Nanobody variants against Vibrio TusB

The nanobody covers a surface built from helices and loops on TusB, a sulfurtransferase complex subunit from Vibrio. This patch presents a tyrosine, a valine and a proline among polar and charged side chains. The structures here are computed, and every effect on binding is a model's presumably reasonable guess rather than a measurement.

Target sequence: MLHLIKSSHALEEALLLCTASDAIVLLEEAVYAATSVHPLRSLLPKQGVYVLHADVLARGLESRLSTNIPIVDYHQLVDLTVEHSPSLTWS

Starting nanobody: EVQLLESGGGEVQPGGSLRLSCAASGFTVSDYDMSWYRQAPGKQREWVSIIYTDGYTDYAESVKGRFTISRDNAKNTLYLQMSSLRAEDTAVYYCARHNPDYPDADGEAVWYWGQGTLVTVKP

Predicted structure:
Amino acid sequence: MLHLIKSSHALEEALLLCTASDAIVLLEEAVYAATSVHPLRSLLPKQGVYVLHADVLARGLESRLSTNIPIVDYHQLVDLTVEHSPSLTWS
Amino acid sequence: EVQLLESGGGEVQPGGSLRLSCAASGFTVSDYDMSWYRQAPGKQREWVSIIYTDGYTDYAESVKGRFTISRDNAKNTLYLQMSSLRAEDTAVYYCARHNPDYPDADGEAVWYWGQGTLVTVKP
């Protein structure tokens, strides 16, 4: 299953339902959770967590991201939705 | 030298409100990501809220909707407005500054801490 997370508000709830085979993509305001200073970053799984490059760039966060979280473009996001079907969106 | 001085703590009844202040010196508050933490007696220090340099704010789930972090750049001061206070909010509250020159890729942030201010919510 792919979890598309659009806010930090939904992040903790989404993580309770996330299994080891699931993947997470941080979108929109949720990309702040990928920054090295964000306290909720420590709750993220060590694997299967991605962040959308477009949303990072729009917020000027490139230099503040944790190096442990891969950055994906829209093409790679589509690939993840196919690989981890079905998808669940959290707002 | 970086210094953080918290104030505004005190005793309050359940459901009451307090505003905590953190007067900063040695740096400009708006240039750094700033946080509030708290430590209850016998417990580990826990995160309460963060404000980023761009103004984005976030909160621990336990305080969401009741607490508001803000800053006043003219006074070089960070604030925590607390409302709907509960006994569980009794703690020493600390403000903290992250050092952006040492990003913590593995989760080891470099923080400067204030002295703390005590908030007591009566049972």

Numbering runs sequentially along each chain, with no antibody scheme. Each design is compared with the parent sequence, meaning the best so far.

1. The binder is altered by asparagine in place of Ile50, leucine in place of Tyr52, tyrosine in place of Thr53 and tryptophan in place of Gly107. Its predicted grip is thereby greatly loosened. In the parent, Ile50 rests on target Val37, Tyr52 lies against target Tyr32, Thr35, Val37 and His38, Thr53 hydrogen-bonds to target Arg64, and Gly107 grazes target Arg41. The variant cannot be placed reliably, and no single change can be blamed.

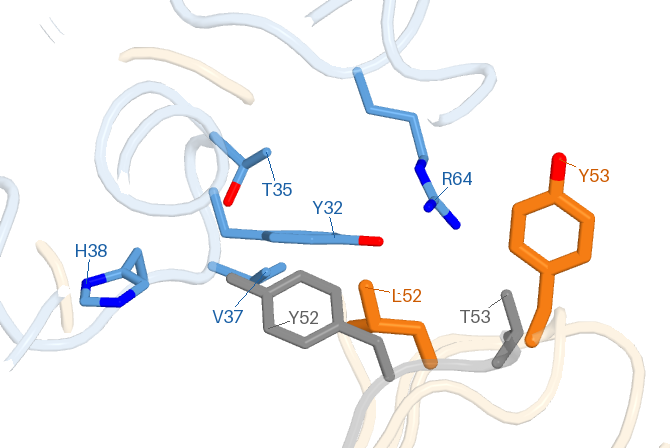
Leucine in place of Tyr52 and tyrosine in place of Thr53, with old side chains gray, new ones orange, and target Tyr32, Thr35, Val37, His38 and Arg64 blue. Throughout, dashed lines are the polar contacts of just the one model drawn; the description keeps to bonds found in a majority of the models.

2. With alanine in place of Tyr52, asparagine in place of Tyr56, alanine in place of Asp58 and glutamate in place of Asp104, the binder is predicted to bind far more loosely. Besides the Tyr52 ring, this removes the ring covering target Glu29 and Tyr32 and the carboxylate that hydrogen-bonds to target Ser8 and His38. Asp104 has no lasting contact. No dependable binding arrangement emerges, plausibly because CDR2 gives up both packing and polar anchors.

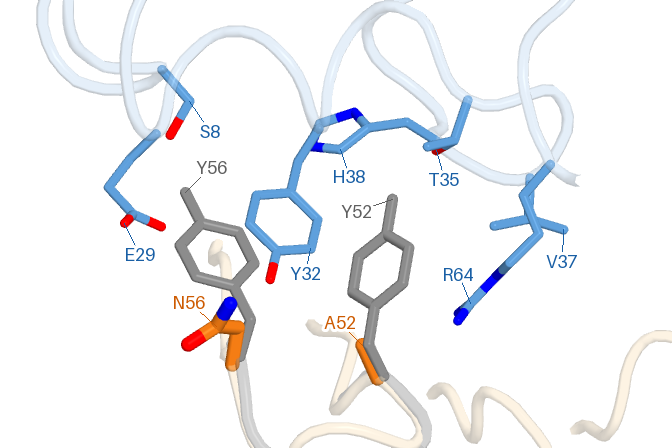
Alanine in place of Tyr52 and asparagine in place of Tyr56, overlaid on the parent's pose near target Glu29, Tyr32 and His38.

3. The modelled grip of the variant with leucine in place of Asp54 loosens. The aspartate hydrogen-bonds to target Tyr32, which a hydrocarbon side chain cannot do. That loss is a reasonable explanation, although the variant's position on the target is uncertain.

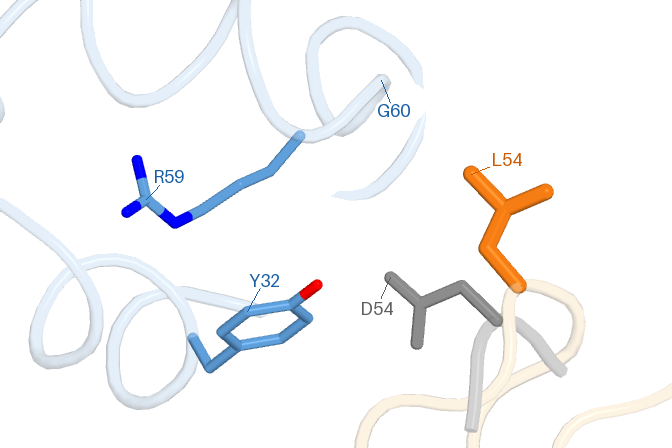
Leucine in place of Asp54, with target Tyr32, Arg59 and Gly60.

4. For this binder, glycine in place of Pro103 is predicted to be roughly binding-neutral. The proline only brushes target Ser36, and the glycine brushes target Ser36 and Thr67. Neighbouring binder Tyr102 settles against target Ser36 and Val37 without evident net benefit, so the proline stays.

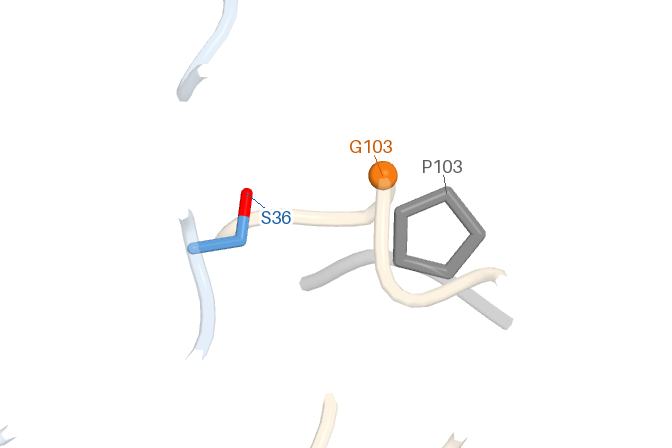
Glycine in place of Pro103, beside target Ser36.

5. As for leucine in place of both Tyr52 and Asp54, isoleucine in place of Tyr56 and serine in place of Asp106, the binder is expected to end up binding much worse. Asp106 makes no steady contact, but the other three all meet target Tyr32. The model finds no convincing fit, which suggests that hydrophobicity alone cannot replace their rings and hydrogen bonds.

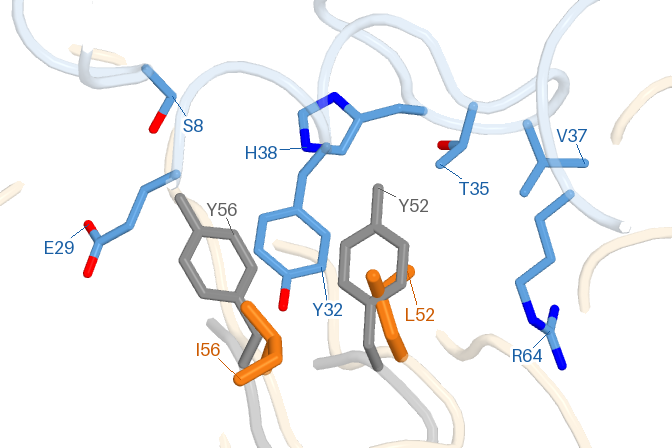
Leucine in place of Tyr52 and isoleucine in place of Tyr56, near target Glu29, Tyr32, Thr35 and Val37.

6. The binder is altered by leucine in place of Tyr56 alone. Its computed grip is thereby loosened sharply. The tyrosine lies against target Glu29 and Tyr32, whereas the leucine variant has no trustworthy placement. A broad, flat ring probably covers this partly polar surface in a way that a branched side chain cannot.

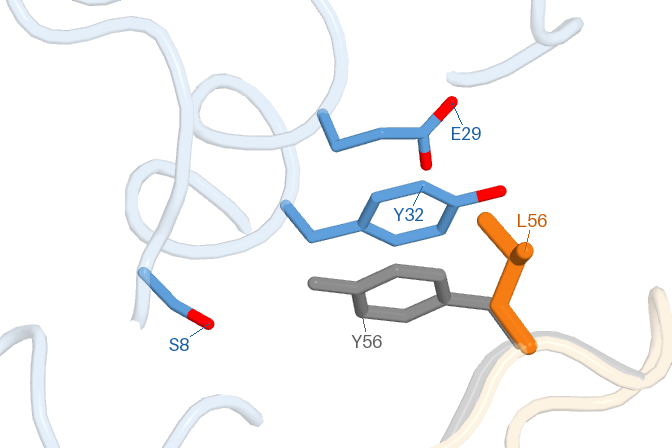
Leucine in place of Tyr56, overlaid on the parent's pose with target Ser8, Glu29 and Tyr32.

7. After receiving tyrosine in place of Ile50, histidine in place of Tyr52, alanine in place of Tyr56 and threonine in place of His98, the binder is expected to bind much more loosely. Ile50, Tyr52 and His98 all pack around target Val37, so its surroundings are reshaped just as the Tyr56 ring disappears. The new complex is too uncertain to interpret, and the individual effects cannot be separated.

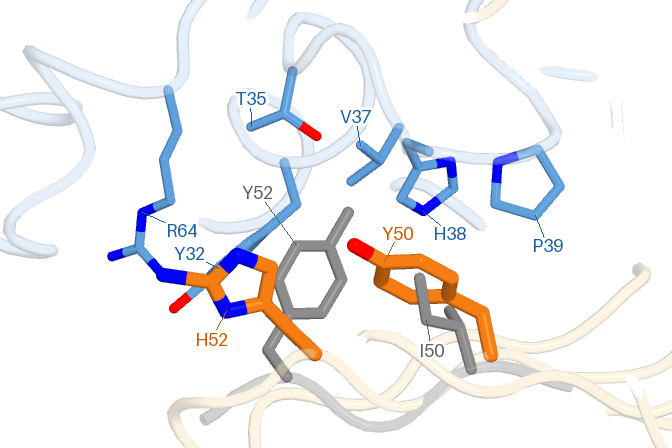
Histidine in place of Tyr52 and tyrosine in place of Ile50, near target Tyr32, Val37, His38 and Pro39.

8. The predicted grip of the variant with leucine in place of Val29 neither tightens nor loosens appreciably. This CDR1 position makes no persistent target contact with either side chain, so the extra carbon presumably matters little. The change is not kept.

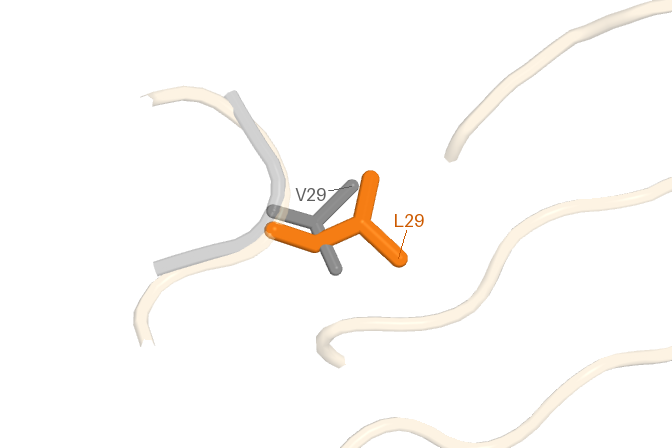
Leucine in place of Val29, with no target residue close enough to draw.

9. For this binder, glycine in place of Tyr52 severely hinders predicted binding. Along with its broad packing, the tyrosine hydrogen-bonds to target Thr35 and to the backbone of target Tyr32. Glycine removes the whole side chain, leaving no well-defined pose. This design isolates the position, and the earlier leucine, alanine and histidine variants are consistent with a need for both ring and hydroxyl.

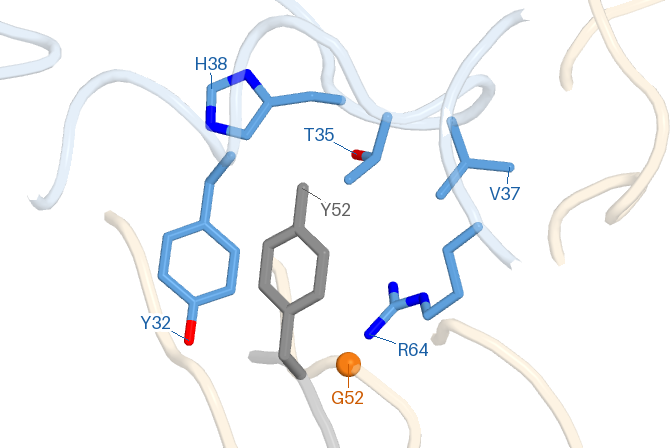
Glycine in place of Tyr52, with target Tyr32, Thr35, Val37 and His38.

10. As for tryptophan in place of Thr53, the binder is modelled as binding worse. The small threonine offers a hydrogen bond to target Arg64. An indole lacks the hydroxyl and may be too bulky here, though crowding cannot be confirmed without a reliable structure. The starting nanobody remains the parent sequence.

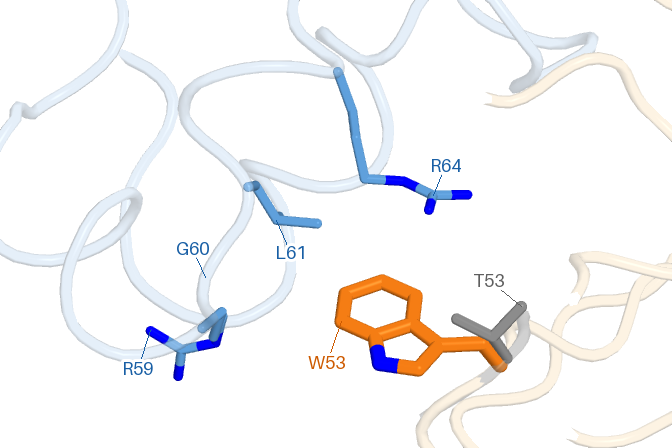
Tryptophan in place of Thr53, with target Arg59, Gly60, Leu61 and Arg64.

11. The binder is altered by glutamate in place of Pro100. Its predicted grip is thereby tightened. Neither residue steadily touches the target from this CDR3 position. In the framework, binder Glu61 gains packing against target His9, while binder Trp47 loses contact with target Leu40. These contacts do not clearly explain the gain, though removing proline may let the loop relax. This design becomes the parent sequence.

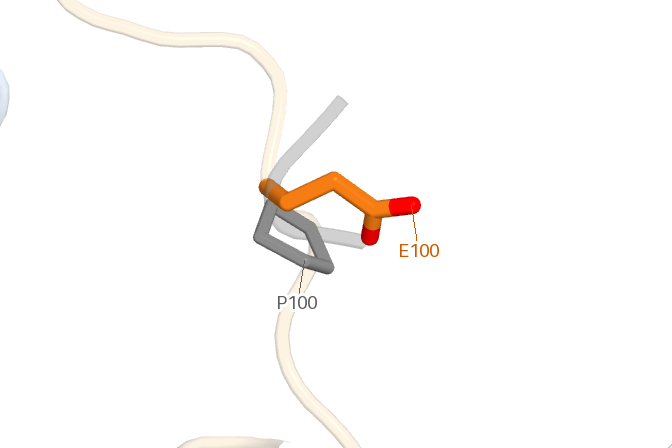
Glutamate in place of Pro100, with no target residue near enough to show.

12. With leucine in place of Tyr102, the binder is predicted to bind more tightly. The tyrosine leans on target Ser36, whereas the leucine has no regular partner. The binder shifts, its Asp104 packs against and hydrogen-bonds to target Ser36, and its Thr53 gains a hydrogen bond to target Arg64, while its Glu61 leaves target His9. The smaller side chain may help indirectly by permitting these polar contacts. The parent sequence now carries Glu100 and Leu102.

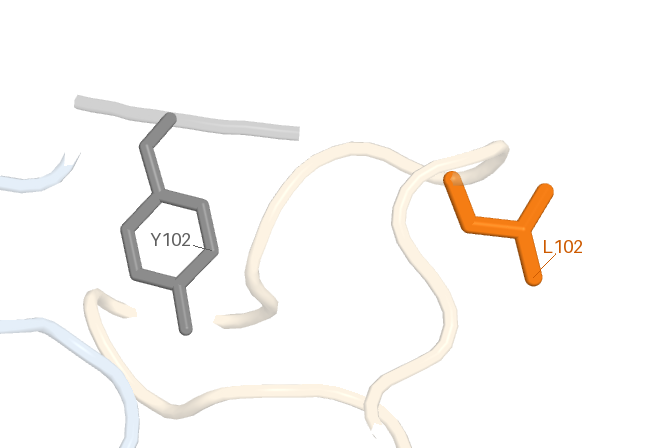
Leucine in place of Tyr102, with the old binder overlaid on the new pose and no target residue within drawing range.

13. With glycine in place of Pro103, now in the updated parent, the expected grip stays about the same. Neither residue holds a target contact, and extra backbone freedom alone again seems to offer little. The proline is retained.

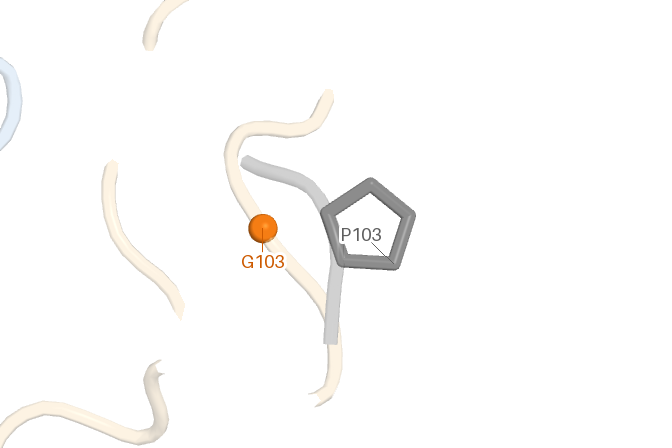
Glycine in place of Pro103, with no target residue close enough to appear.

14. For this binder, glutamate in place of Ala105 is predicted to hinder binding. The alanine has no stable contact, and the glutamate only skims target Arg41. Meanwhile the binder moves, breaking the link from its Thr53 to target Arg64 and those from its Asp104 to target Ser36. A glancing approach to an opposite charge apparently fails to repay these losses.

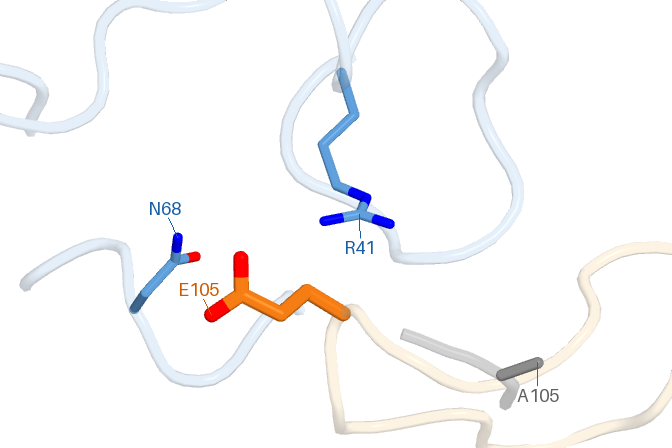
Glutamate in place of Ala105, with the old binder overlaid on the new pose near target Arg41 and Asn68.

15. As for glutamate in place of Ala109, the binder is computed to end up binding worse. The alanine nestles against target Ser36 and Val37, with a backbone-to-backbone hydrogen bond to that serine. Glutamate keeps none of this, and binder Asp104 also leaves the serine. Binder Asp106 gains a salt bridge to target Arg41 and binder Val110 reaches target Val37, but these seem not to compensate. A small side chain probably lets the backbones approach, and Ala109 stays.

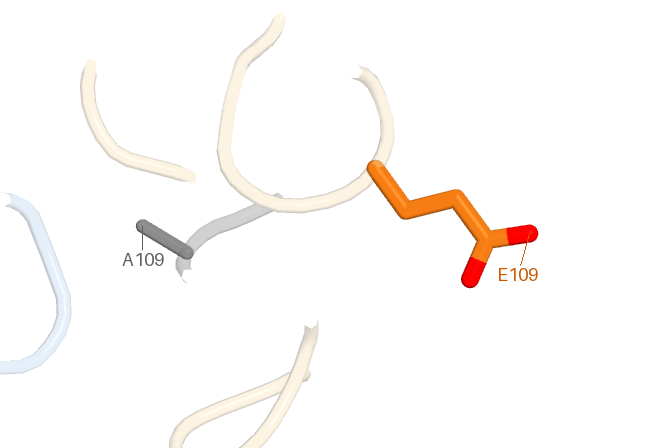
Glutamate in place of Ala109, with the old binder overlaid on the new pose and no target residue near enough to draw.

16. The binder is altered by leucine in place of His98, glycine in place of Pro103, proline in place of Glu108 and aspartate in place of Trp111. Its modelled grip is thereby tightened. Leu98 preserves the histidine's packing on target Val37, while Asp111 gives up the tryptophan's. The salt bridge from Glu108 to target Arg41 dwindles to a faint touch from proline, but the Gly103 backbone now hydrogen-bonds to that arginine. Binder Glu100 forms a salt bridge with target Arg64, and binder Trp47 regains target Leu40, as binder Thr53 and Asp104 release target Arg64 and Ser36 respectively. A reshaped CDR3 may underlie the gain, but no change can be credited alone. All four are kept.

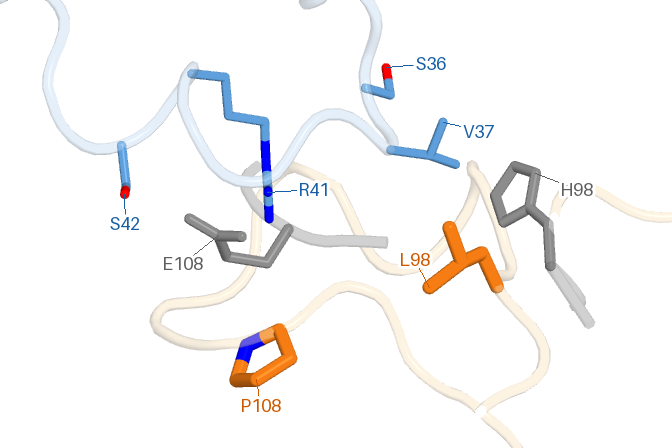
Leucine in place of His98 and proline in place of Glu108, with target Ser36, Val37, Arg41 and Ser42.

Design 16 is the best overall and is predicted to bind far better than the start. It carries Leu98, Glu100, Leu102, Gly103, Pro108 and Asp111, all in CDR3.

Final sequence: EVQLLESGGGEVQPGGSLRLSCAASGFTVSDYDMSWYRQAPGKQREWVSIIYTDGYTDYAESVKGRFTISRDNAKNTLYLQMSSLRAEDTAVYYCARLNEDLGDADGPAVDYWGQGTLVTVKP

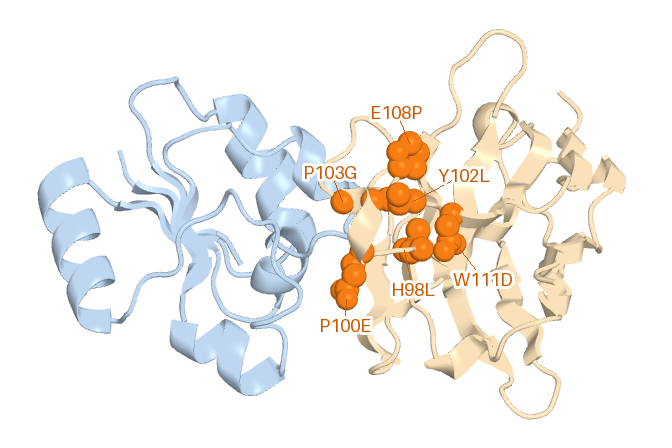
The whole final complex, with the target pale blue, the binder pale orange, and side chains that differ from the start as orange spheres.

The predictions favor an interface founded on CDR2. Binder Tyr52 supplies a ring and hydrogen bonds across target Tyr32, Thr35, Val37 and His38, and binder Tyr56 covers target Glu29 and Tyr32. Short polar side chains complete this region, with Thr53 retained, Asp54 facing target Tyr32, and Asp58 facing target Ser8 and His38. Binder Ile50 and Leu98 give target Val37 hydrophobic partners, though they, like Asp58, are never varied alone. Binder Trp47 covers target Pro39 and Leu40.

The favored design also meets target Arg64 with the acidic Asp33 and Glu100, and target Arg41 with the backbones of Gly103 and Gly107. In CDR3, the predictions prefer glutamate to proline at 100 and leucine to tyrosine at 102. They argue against replacing binder Tyr52 or Tyr56 with smaller side chains, putting a bulky ring at 53 or leucine at 54, and exchanging Ala105 or Ala109 for glutamate.